Target, shikimate kinase from Pseudoclavibacter (possibly a single domain of the protein): MSVVLIGPPAAGKSRAGRRLAKVLDASYADTDKVIVDRHGAIPDIFAKHGEAEFRRLEREVIAEHLETTEVLSLGGGAVMDAETQKRLGGHTVVLLTATPAAITERITGNSKRPLITGIESWTEIYEARRETYERLADASFDTSFRPMVRVVQDIAEWLDQHTKEGPSDVA

Starting design, a 67-residue minibinder: MSEEEEKKEKLLRELEEFMKELFESSDIDDEDDEYIVFQFFVDIFKVNGLPIPDLVKMWSELRKLRQ

Computed backbone of the complex, before any changes:
């Protein structure tokens, strides 16, 4: 059983996941990072082999780590895969959200130029996926303009109160 | 020709300009930042029905100009 972090692009899944794993004394993986470590830069995978191969690698890494890793962060688009959605049903799924302003700041780090295209695009991604996020998630936490340590504390407290069936006391 | 095709082409140009600004501002310096930002653009292209091969071409050209 894994704790799986999902959410829109740049919502803080990796940063939260690493800190949460530390708090829980648990193993951690970021599925995009695993792909990069094994297969090279994601843009190069797309260039050499196409999106379909990247998605195949993504599904494989997720399936493997759902069985072996205690805290797992998924790439933003991974949750849209029907097979992945099914596999998440046996695990604890935590949705991280953020406002458009927070997301844009994280992507660009630059406030001097109009970010209208970035904000509109992020909003379109979120809206296209919102129903899926809400259906899959067991809990949701907003990361906008909050210290990550506080977000992680909230998640950890929620997990302590709502842990899906662990080992039986009888076992 | 069609208004939908014209809108998509305008968006593609805007996204390319946005991507160029990110490369110029060093926002894509770190390997960790690269896959986050690249995946953001993948998601944008998919939601808007834009061809992923166009993204890959744009990204490749901008990477060459950087280094």
């Amino acid at each position: 059983m894994s704790v799986v972090l999902i959410g829109p692009p740049a919502a803080g899944k990796s940063r939260a996941g690493r800190r949460l794993a530390k708090v829980l004394d648990a193993s951690y993986a970021d599925t995009d990072k695993v792909i990069v470590d094994r297969h090279g830069a994601i843009p190069d995978i797309f260039a050499k082999h196409g999106e379909a191969e990247f998605r195949r690698l993504e599904r494989e890494v997720i399936a493997e780590h759902l069985e072996t890793t205690e805290v797992l962060s998924l790439g933003g688009g991974a949750v849209m895969d029907a097979e992945t959605q099914k596999r998440l049903g046996g695990h604890t799924v935590v949705l991280l959200t953020a406002t458009p302003a927070a997301i844009t700041e994280r992507i660009t780090g630059n406030s001097k130029r109009p970010l209208i295209t970035g904000i509109e695009s992020w909003t379109e991604i979120y809206e296209a996926r919102r129903e899926t996020y809400e259906r899959l998630a067991d809990a949701s936490f907003d990361t906008s303009f909050r210290p990550m340590v506080r977000v992680v504390q909230d998640i950890a407290e929620w997990l302590d109160q709502h842990t899906k069936e662990g080992p039986s006391d009888v076992a | 020709m069609s208004e939908e095709e014209e809108k998509k082409e305008k968006l593609l140009r805007e996204l390319e300009e946005f991507m160029k600004e990110l490369f110029e501002s060093s926002d894509i310096d770190d390997e960790d930042d690269e896959y986050i930002v690249f995946q953001f653009f993948v998601d944008i292209f998919k939601v808007n029905g834009l061809p992923i091969p166009d993204l890959v071409k744009m990204w490749s050209e901008l990477r060459k100009l950087r280094q």

In the starting model, the binder's second helix lay between two largely hydrophobic patches on the target, one formed by Ile42, Pro43 and Phe46 and the other by Pro9, Trp122 and Ile125. Charged target residues, including Asp32, Glu51 and Arg129, bordered them. The binder's first helix reached target Thr117 and Gly118, and its third lay beside target Pro43 and Phe46. All structures and binding outcomes here were computed, and none was measured. Mutations refer to the binder, and each mutant was compared with the parent sequence, the best design up to that point.

Mutating phenylalanine 38 to alanine and valine 42 to proline was predicted to impair binding severely, and no reliable binding mode emerged. Both second-helix residues had rested against target Phe46, with Phe38 also covering target Ile42 and Pro43. Proline lacks a backbone amide hydrogen and may have disrupted the helix, although its effect could not be separated from the loss of the ring.

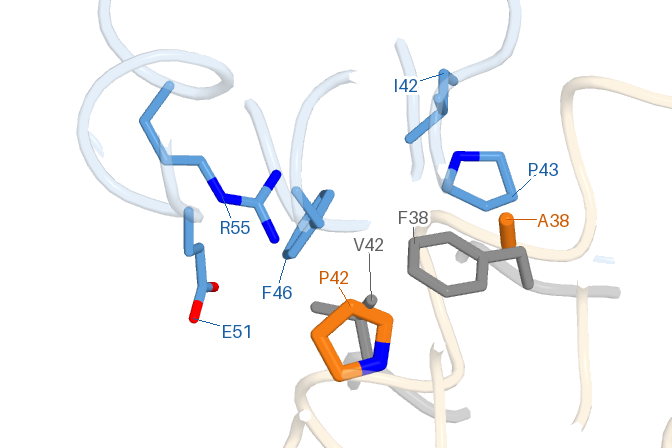
Phenylalanine 38 to alanine and valine 42 to proline near target Ile42, Pro43 and Phe46, with old side chains in gray, new ones in orange and target residues in blue. Throughout, dashed lines are the polar contacts of just the one model drawn; the text follows the consensus of the predictions, so the two can differ.

Changing aspartate 32 to isoleucine and arginine 63 to lysine left the modelled interface about as good as before. Binder Asp32, in a loop, had only grazed target Lys33, while Arg63 in the third helix had formed a salt bridge with target Asp44. Neither replacement made a persistent contact, suggesting that this bridge contributed little.

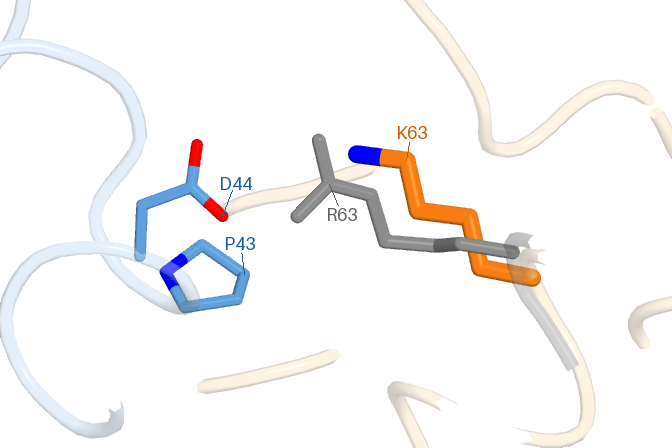
Arginine 63 to lysine beside target Pro43 and Asp44.

With aspartate 29 changed to isoleucine and tyrosine 35 to aspartate, the modelled interface improved. Loop position 29 had no stable target contact in either form. In the second helix, Tyr35 had hydrogen-bonded to target Asp30 and lain against target Asp32, Lys33, Val36 and Ile42. The smaller Asp35 kept the contact with target Ile42 and hydrogen-bonded to its backbone. A short polar group may have suited this spot better than a ring, though neither mutation was tested alone. This mutant became the parent sequence.

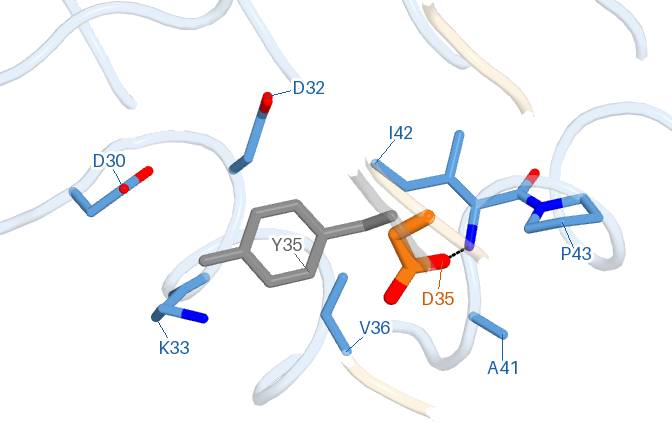
Tyrosine 35 to aspartate among target Asp30, Asp32, Lys33, Val36 and Ile42.

Combining glutamate 34 to methionine, aspartate 43 to serine and isoleucine 44 to leucine made little difference to predicted binding. Of these second-helix residues, Met34 lost touch with target Pro43, and Leu44 preserved the packing against target Ser121 and Ile125. Ser43 replaced the salt bridge to target Arg129 with a hydrogen bond, so a neutral polar partner appeared adequate there.

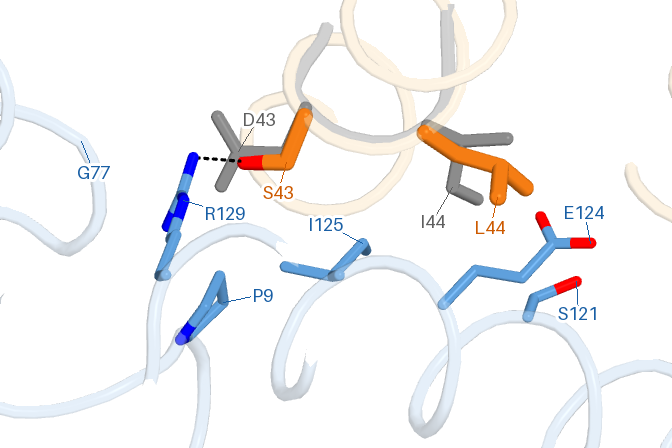
Aspartate 43 to serine and isoleucine 44 to leucine near target Ser121, Ile125 and Arg129.

The mutant carrying glutamate 21 to valine, aspartate 35 to tryptophan and phenylalanine 40 to glutamate was a much poorer predicted binder. Phe40, in the second helix, had nestled against target Pro9, Trp122 and Ile125. Glu40 retained only the proline contact and paired with target Arg129, probably a poor exchange for hydrophobic burial. Trp35 restored tyrosine-like packing but lost the backbone hydrogen bond to target Ile42, while Val21 gained a contact with target Thr108.

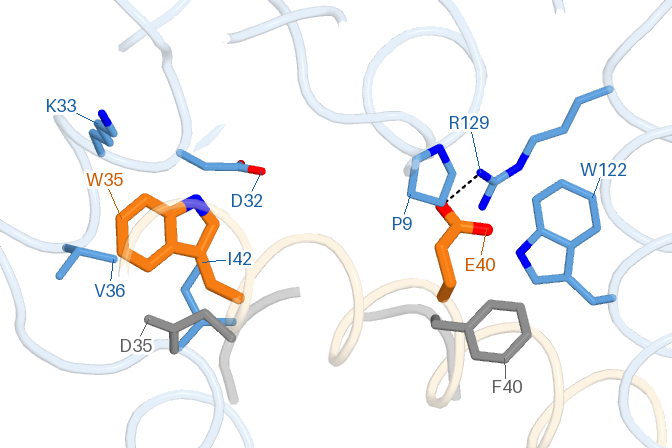
Phenylalanine 40 to glutamate and aspartate 35 to tryptophan, with target Pro9, Lys33, Ile42, Trp122 and Arg129.

When phenylalanine 38 became leucine and isoleucine 44 became phenylalanine, the modelled interface deteriorated sharply. The binder could no longer be placed with confidence. Leucine may have fitted the target Phe46 patch poorly, or a rigid ring at position 44 may have crowded target Ser121 and Ile125, where leucine had been tolerated.

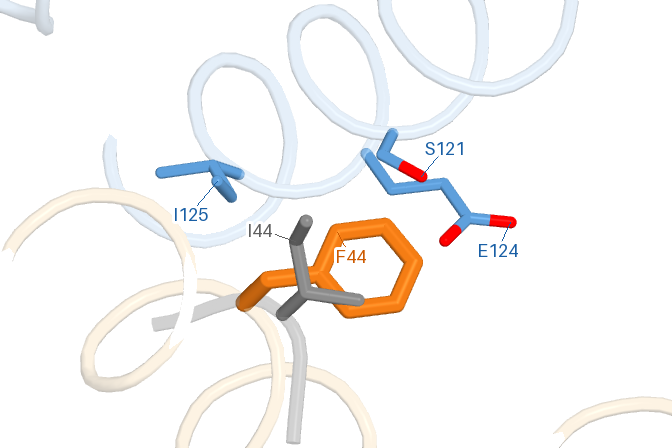
Isoleucine 44 to phenylalanine near target Ser121, Glu124 and Ile125, with the mutant laid onto the parent's pose.

Introducing glutamine 39 to lysine, valine 42 to aspartate and aspartate 43 to glutamine was predicted to weaken binding greatly, leaving no dependable complex. In the parent sequence, these second-helix residues had hydrogen-bonded to target Asp32, touched target Phe46 and paired with target Arg129, respectively. A carboxylate against the phenylalanine ring was a plausible liability, but any of the mutations could have contributed.

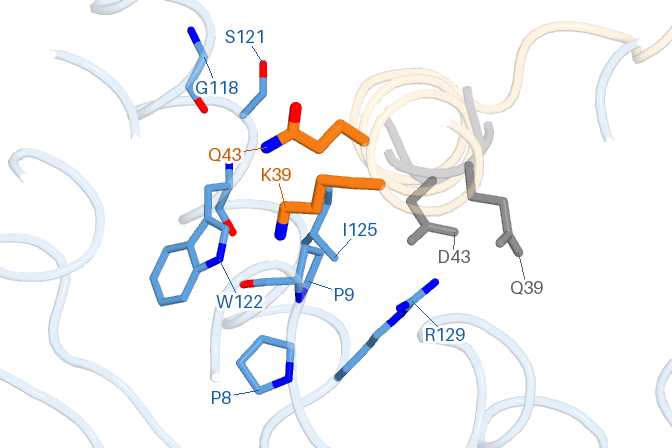
Glutamine 39 to lysine and aspartate 43 to glutamine, laid onto the parent's pose, with target Pro9, Trp122, Ile125 and Arg129.

Predicted binding was essentially unchanged by phenylalanine 18 to tyrosine, asparagine 48 to lysine and isoleucine 52 to leucine. In the first helix, Tyr18 stayed against target Gly118 and traded target Leu115 for Thr117. Lys48 turned a hydrogen bond with target Glu124 into a salt bridge, and Leu52 moved from target Phe46 to Glu51. Contacts were thus exchanged without evident net gain.

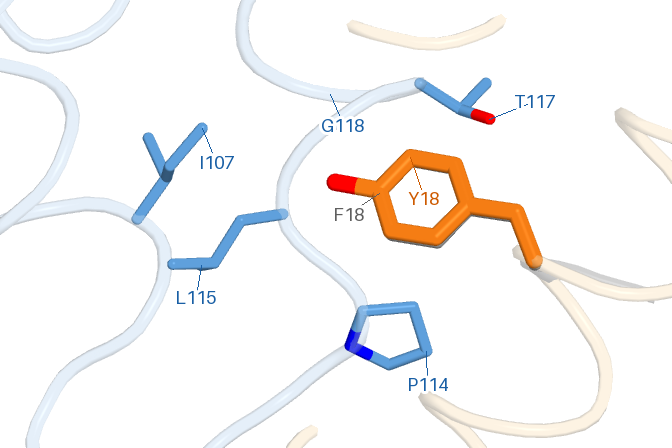
Phenylalanine 18 to tyrosine near target Leu115, Thr117 and Gly118.

Replacing glutamate 21 with histidine, glutamate 34 with proline and glutamine 39 with tyrosine gave a poorer predicted binder. Tyr39 kept the hydrogen bond to target Asp32 and reached target Phe46, Phe54 and the Gly76 backbone, while His21 bonded to the backbone of target Ile107. However, the binder shifted, Pro34 made no lasting contact, and Asp35 lost its hold on target Ile42. The new contacts apparently failed to offset the displacement or the proline's cost to the helix.

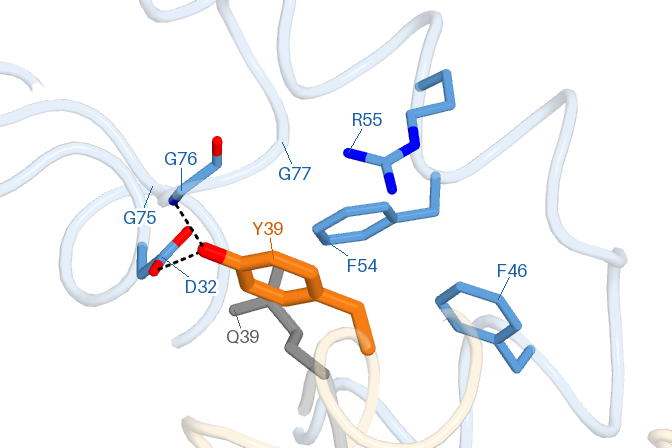
Glutamine 39 to tyrosine among target Asp32, Phe46, Phe54, Gly75 and Gly76.

The combination of phenylalanine 18 to tyrosine, glutamate 34 to aspartate and isoleucine 52 to phenylalanine was predicted to impair binding markedly. Tyr18 kept the contacts with target Leu115 and Gly118, and Phe52, in the third helix, added target Glu51 to Phe46. Asp34 lost target Pro43, but so had Met34 without apparent harm. The contacts did not explain so large a decline.

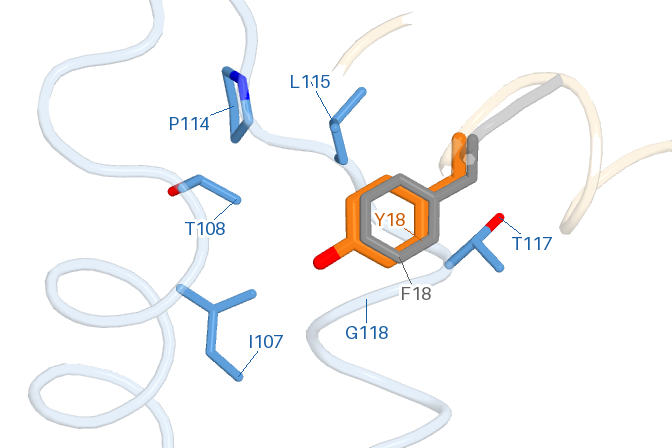
Phenylalanine 18 to tyrosine with target Ile107, Leu115 and Gly118.

The modelled interface deteriorated when glutamate 21 was mutated to isoleucine and phenylalanine 38 to tryptophan. Position 21 still had no consistent partner. Trp38 touched the same target Ile42, Pro43 and Phe46 as before, but neighbouring Gln39 lost contact with target Ile42. The larger ring may have held the helix slightly away from the surface.

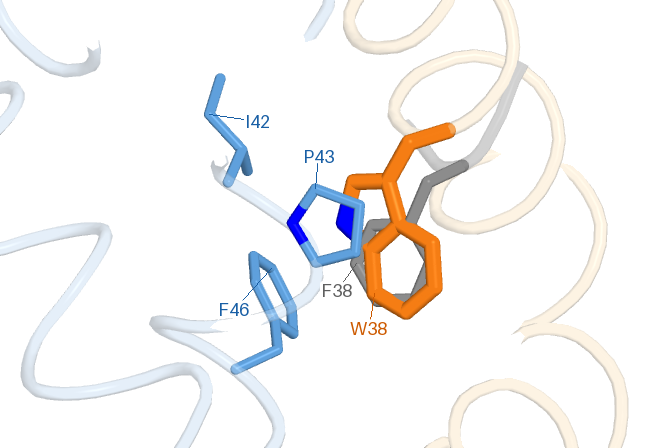
Phenylalanine 38 to tryptophan against target Ile42, Pro43 and Phe46.

Mutation of phenylalanine 18 to tyrosine, aspartate 32 to asparagine and phenylalanine 38 to glycine was predicted to strengthen binding. Gly38 only brushed target Ile42 and Pro43, and Asn32 gave up a salt bridge that the parent's aspartate made with target Lys33. The binder adopted a different pose, in which Asp35 left target Ile42 and Tyr18 added target Ile107 to its contacts. The loop after the first helix now engaged the target, with Ser25 hydrogen-bonding to the backbone of target Arg106 and the Asp27 backbone to target Arg15. Gln39 bonded to target Asp32, Arg55, Glu58 and the Gly77 backbone. Removing the ring may have allowed this reseating, but no mutant isolated that effect. All three mutations passed into the new parent sequence.

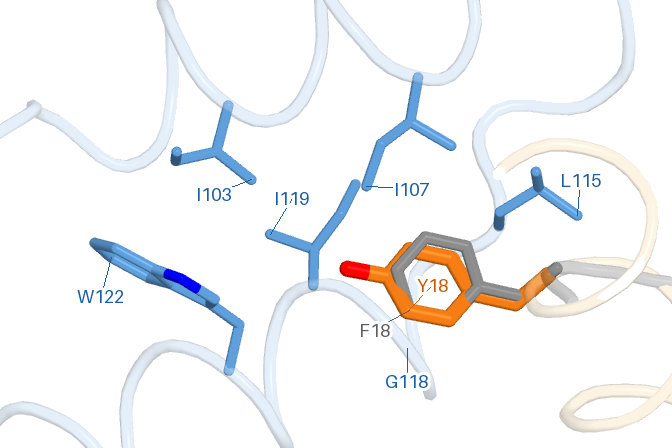
Phenylalanine 18 to tyrosine near target Ile107, Leu115 and Gly118, with the previous binder laid onto the new pose.

Changing tyrosine 18 to aspartate and glutamine 39 to glutamate produced a far poorer predicted binder. Asp18 hydrogen-bonded to the backbone of target Gly118 but lost target Ile107. Glu39 formed a salt bridge with target Arg55 while sitting close to the like charges of target Asp32 and Glu58. Glutamine's amide can donate hydrogen bonds to those acids and a carboxylate cannot, which probably accounted for part of the decline.

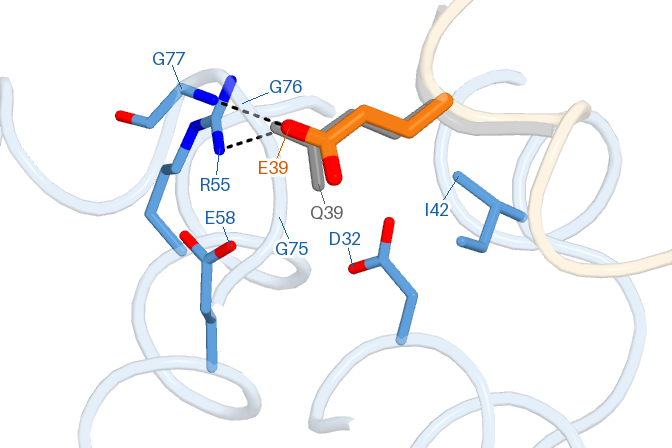
Glutamine 39 to glutamate among target Asp32, Arg55, Glu58 and Gly77.

With aspartate 30 mutated to asparagine and glycine 38 to methionine, the modelled interface deteriorated drastically and no trustworthy pose remained. Binder Asp30, in the loop, had formed a salt bridge with target Arg18. Neutralizing it, adding bulk beside target Ile42 and Pro43, or both may have undone the new arrangement.

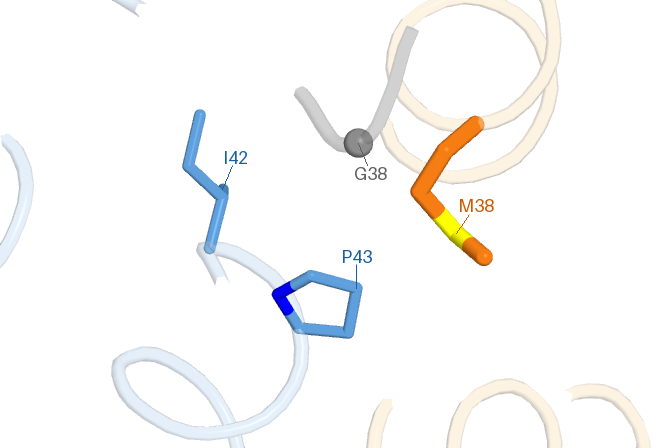
Glycine 38 to methionine beside target Ile42 and Pro43.

Aspartate 27 to leucine, together with leucine 65 to alanine, yielded a comparable predicted binder. Leu27 still lay against target Arg106 and kept the hydrogen bond to target Arg15, which came from the binder's backbone and so needed no acidic side chain. Position 65, late in the third helix, had no regular target contact in either form.

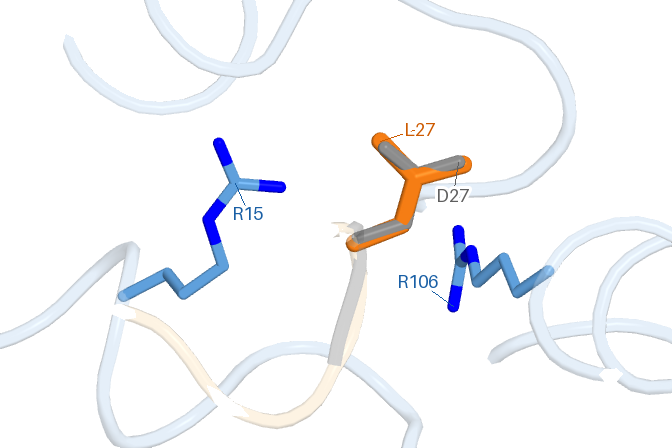
Aspartate 27 to leucine with target Arg15 and Arg106.

Substituting tyrosine 18 with leucine, aspartate 27 with glutamine and glutamine 39 with methionine was predicted to weaken binding. Met39 packed among target Ile42, Phe46 and Phe54 but could not reproduce the amide's hydrogen bonds. Leu18 lost target Gly118, Gln27 lost the bond to target Arg15, and binder Ser25 and Ile28 also gave up contacts. Both the polar network and the loop's attachment seemed to suffer.

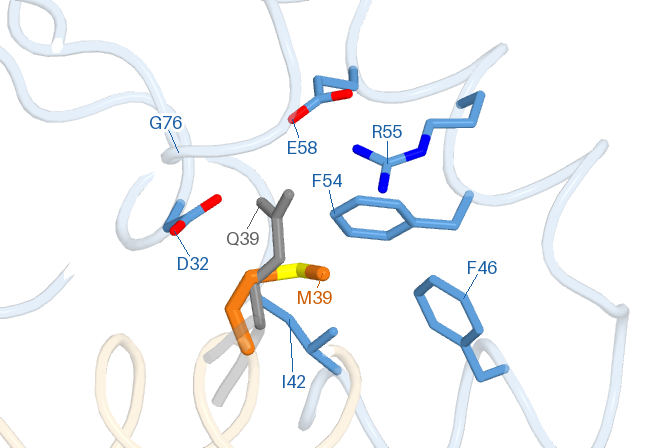
Glutamine 39 to methionine among target Asp32, Phe46, Phe54, Arg55 and Glu58.

The mutant with glutamine 39 to glutamate and valine 47 to leucine was a poorer predicted binder. Leu47, in the second helix, added target Glu124 to its contacts with Ser121 and Ile125. Glu39 again faced target Asp32 and Glu58, and the binder lost links to target Arg15, Arg18 and Lys33. The repeated decline with Glu39 was consistent with charge repulsion.

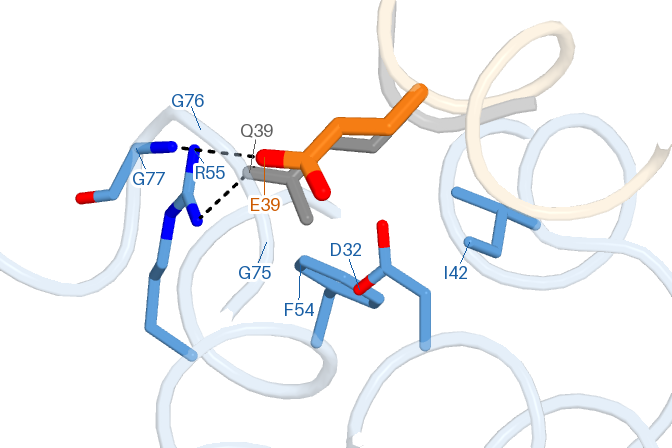
Glutamine 39 to glutamate with target Asp32, Phe54, Arg55 and Gly77.

Mutating aspartate 27 to tyrosine and valine 42 to tryptophan was predicted to impair binding heavily, and the complex could not be modelled reliably. Val42 had fitted against target Pro43 and Phe46, where an indole may have been too large. Position 27 had accepted leucine, but a clash from tyrosine could not be excluded.

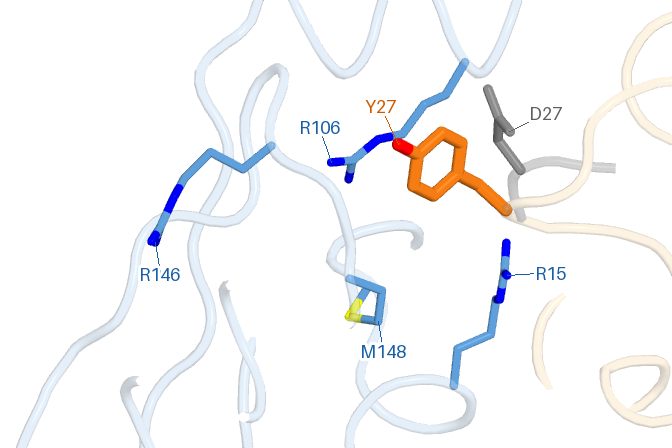
Aspartate 27 to tyrosine near target Arg15 and Arg106.

After isoleucine 28 was changed to leucine, glycine 38 to phenylalanine and tryptophan 59 to phenylalanine, the modelled interface deteriorated. Phe38 regained target Ile42, Pro43 and Phe46, and the binder shifted so that Asp35 again bonded to the backbone of target Ile42. In the loop, Leu28 lost isoleucine's contacts with target Ala10, Arg106 and Ile107, and Ser25 lost its hydrogen bond. Phe59, in the third helix, kept target Pro43 but not Ala41. This partial return to the earlier contacts suggested that a ring at position 38 competed with attachment of the loop.

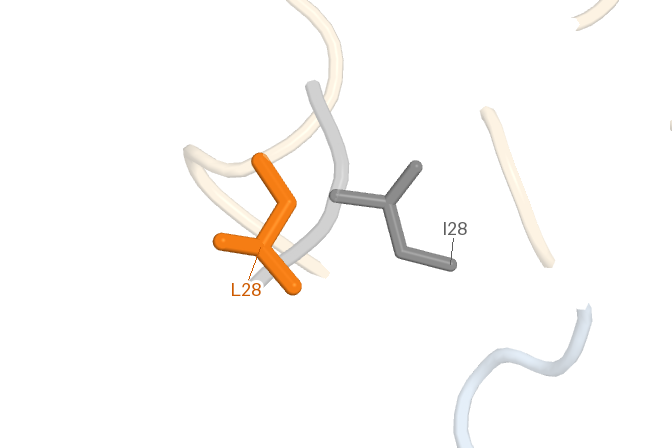
Isoleucine 28 to leucine, with the previous binder laid onto the new pose and no target residue near enough to be drawn.

The best design overall carried phenylalanine 18 to tyrosine, aspartate 29 to isoleucine, aspartate 32 to asparagine, tyrosine 35 to aspartate and phenylalanine 38 to glycine. It was a far better predicted binder than the starting design, and its interface was modelled with confidence.

Final design: MSEEEEKKEKLLRELEEYMKELFESSDIIDENDEDIVGQFFVDIFKVNGLPIPDLVKMWSELRKLRQ

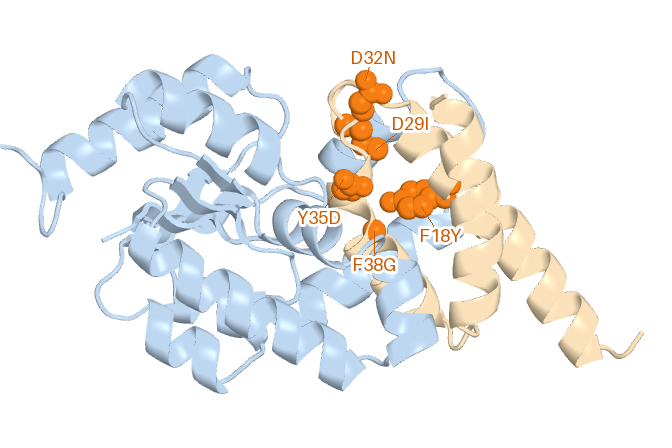
The whole final complex, with the target in pale blue, the binder in pale orange and side chains that differ from the start as orange spheres.

Because mutations were always combined, preferences at single positions remained inferences. On the binder's second helix, the predictions favored a neutral amide at position 39 to bridge target Asp32, Arg55 and Glu58, and an aromatic ring at 40 against target Pro9, Trp122 and Ile125. They favored a compact hydrophobic residue at 42 beside target Phe46, an aliphatic one at 44, and a hydrogen-bond acceptor at 43 for target Arg129. Aspartate at 35, finally paired with target Lys33, and glycine at 38 accompanied the predicted gains.

Elsewhere on the binder, the predictions favored an aromatic residue at 18 against target Ile107, Leu115 and Gly118. They also favored a closely seated loop, with Ser25, the backbone of position 27 and Ile28 engaging target Arg15, Arg106 and Ile107, and Asp30 pairing with target Arg18. They disfavored charge at 18, 39, 40 or 42, replacement of the amide at 39 with a hydrophobic or aromatic group, proline in the second helix, large rings at 42 or 44, and bulk at 38 once the loop was engaged.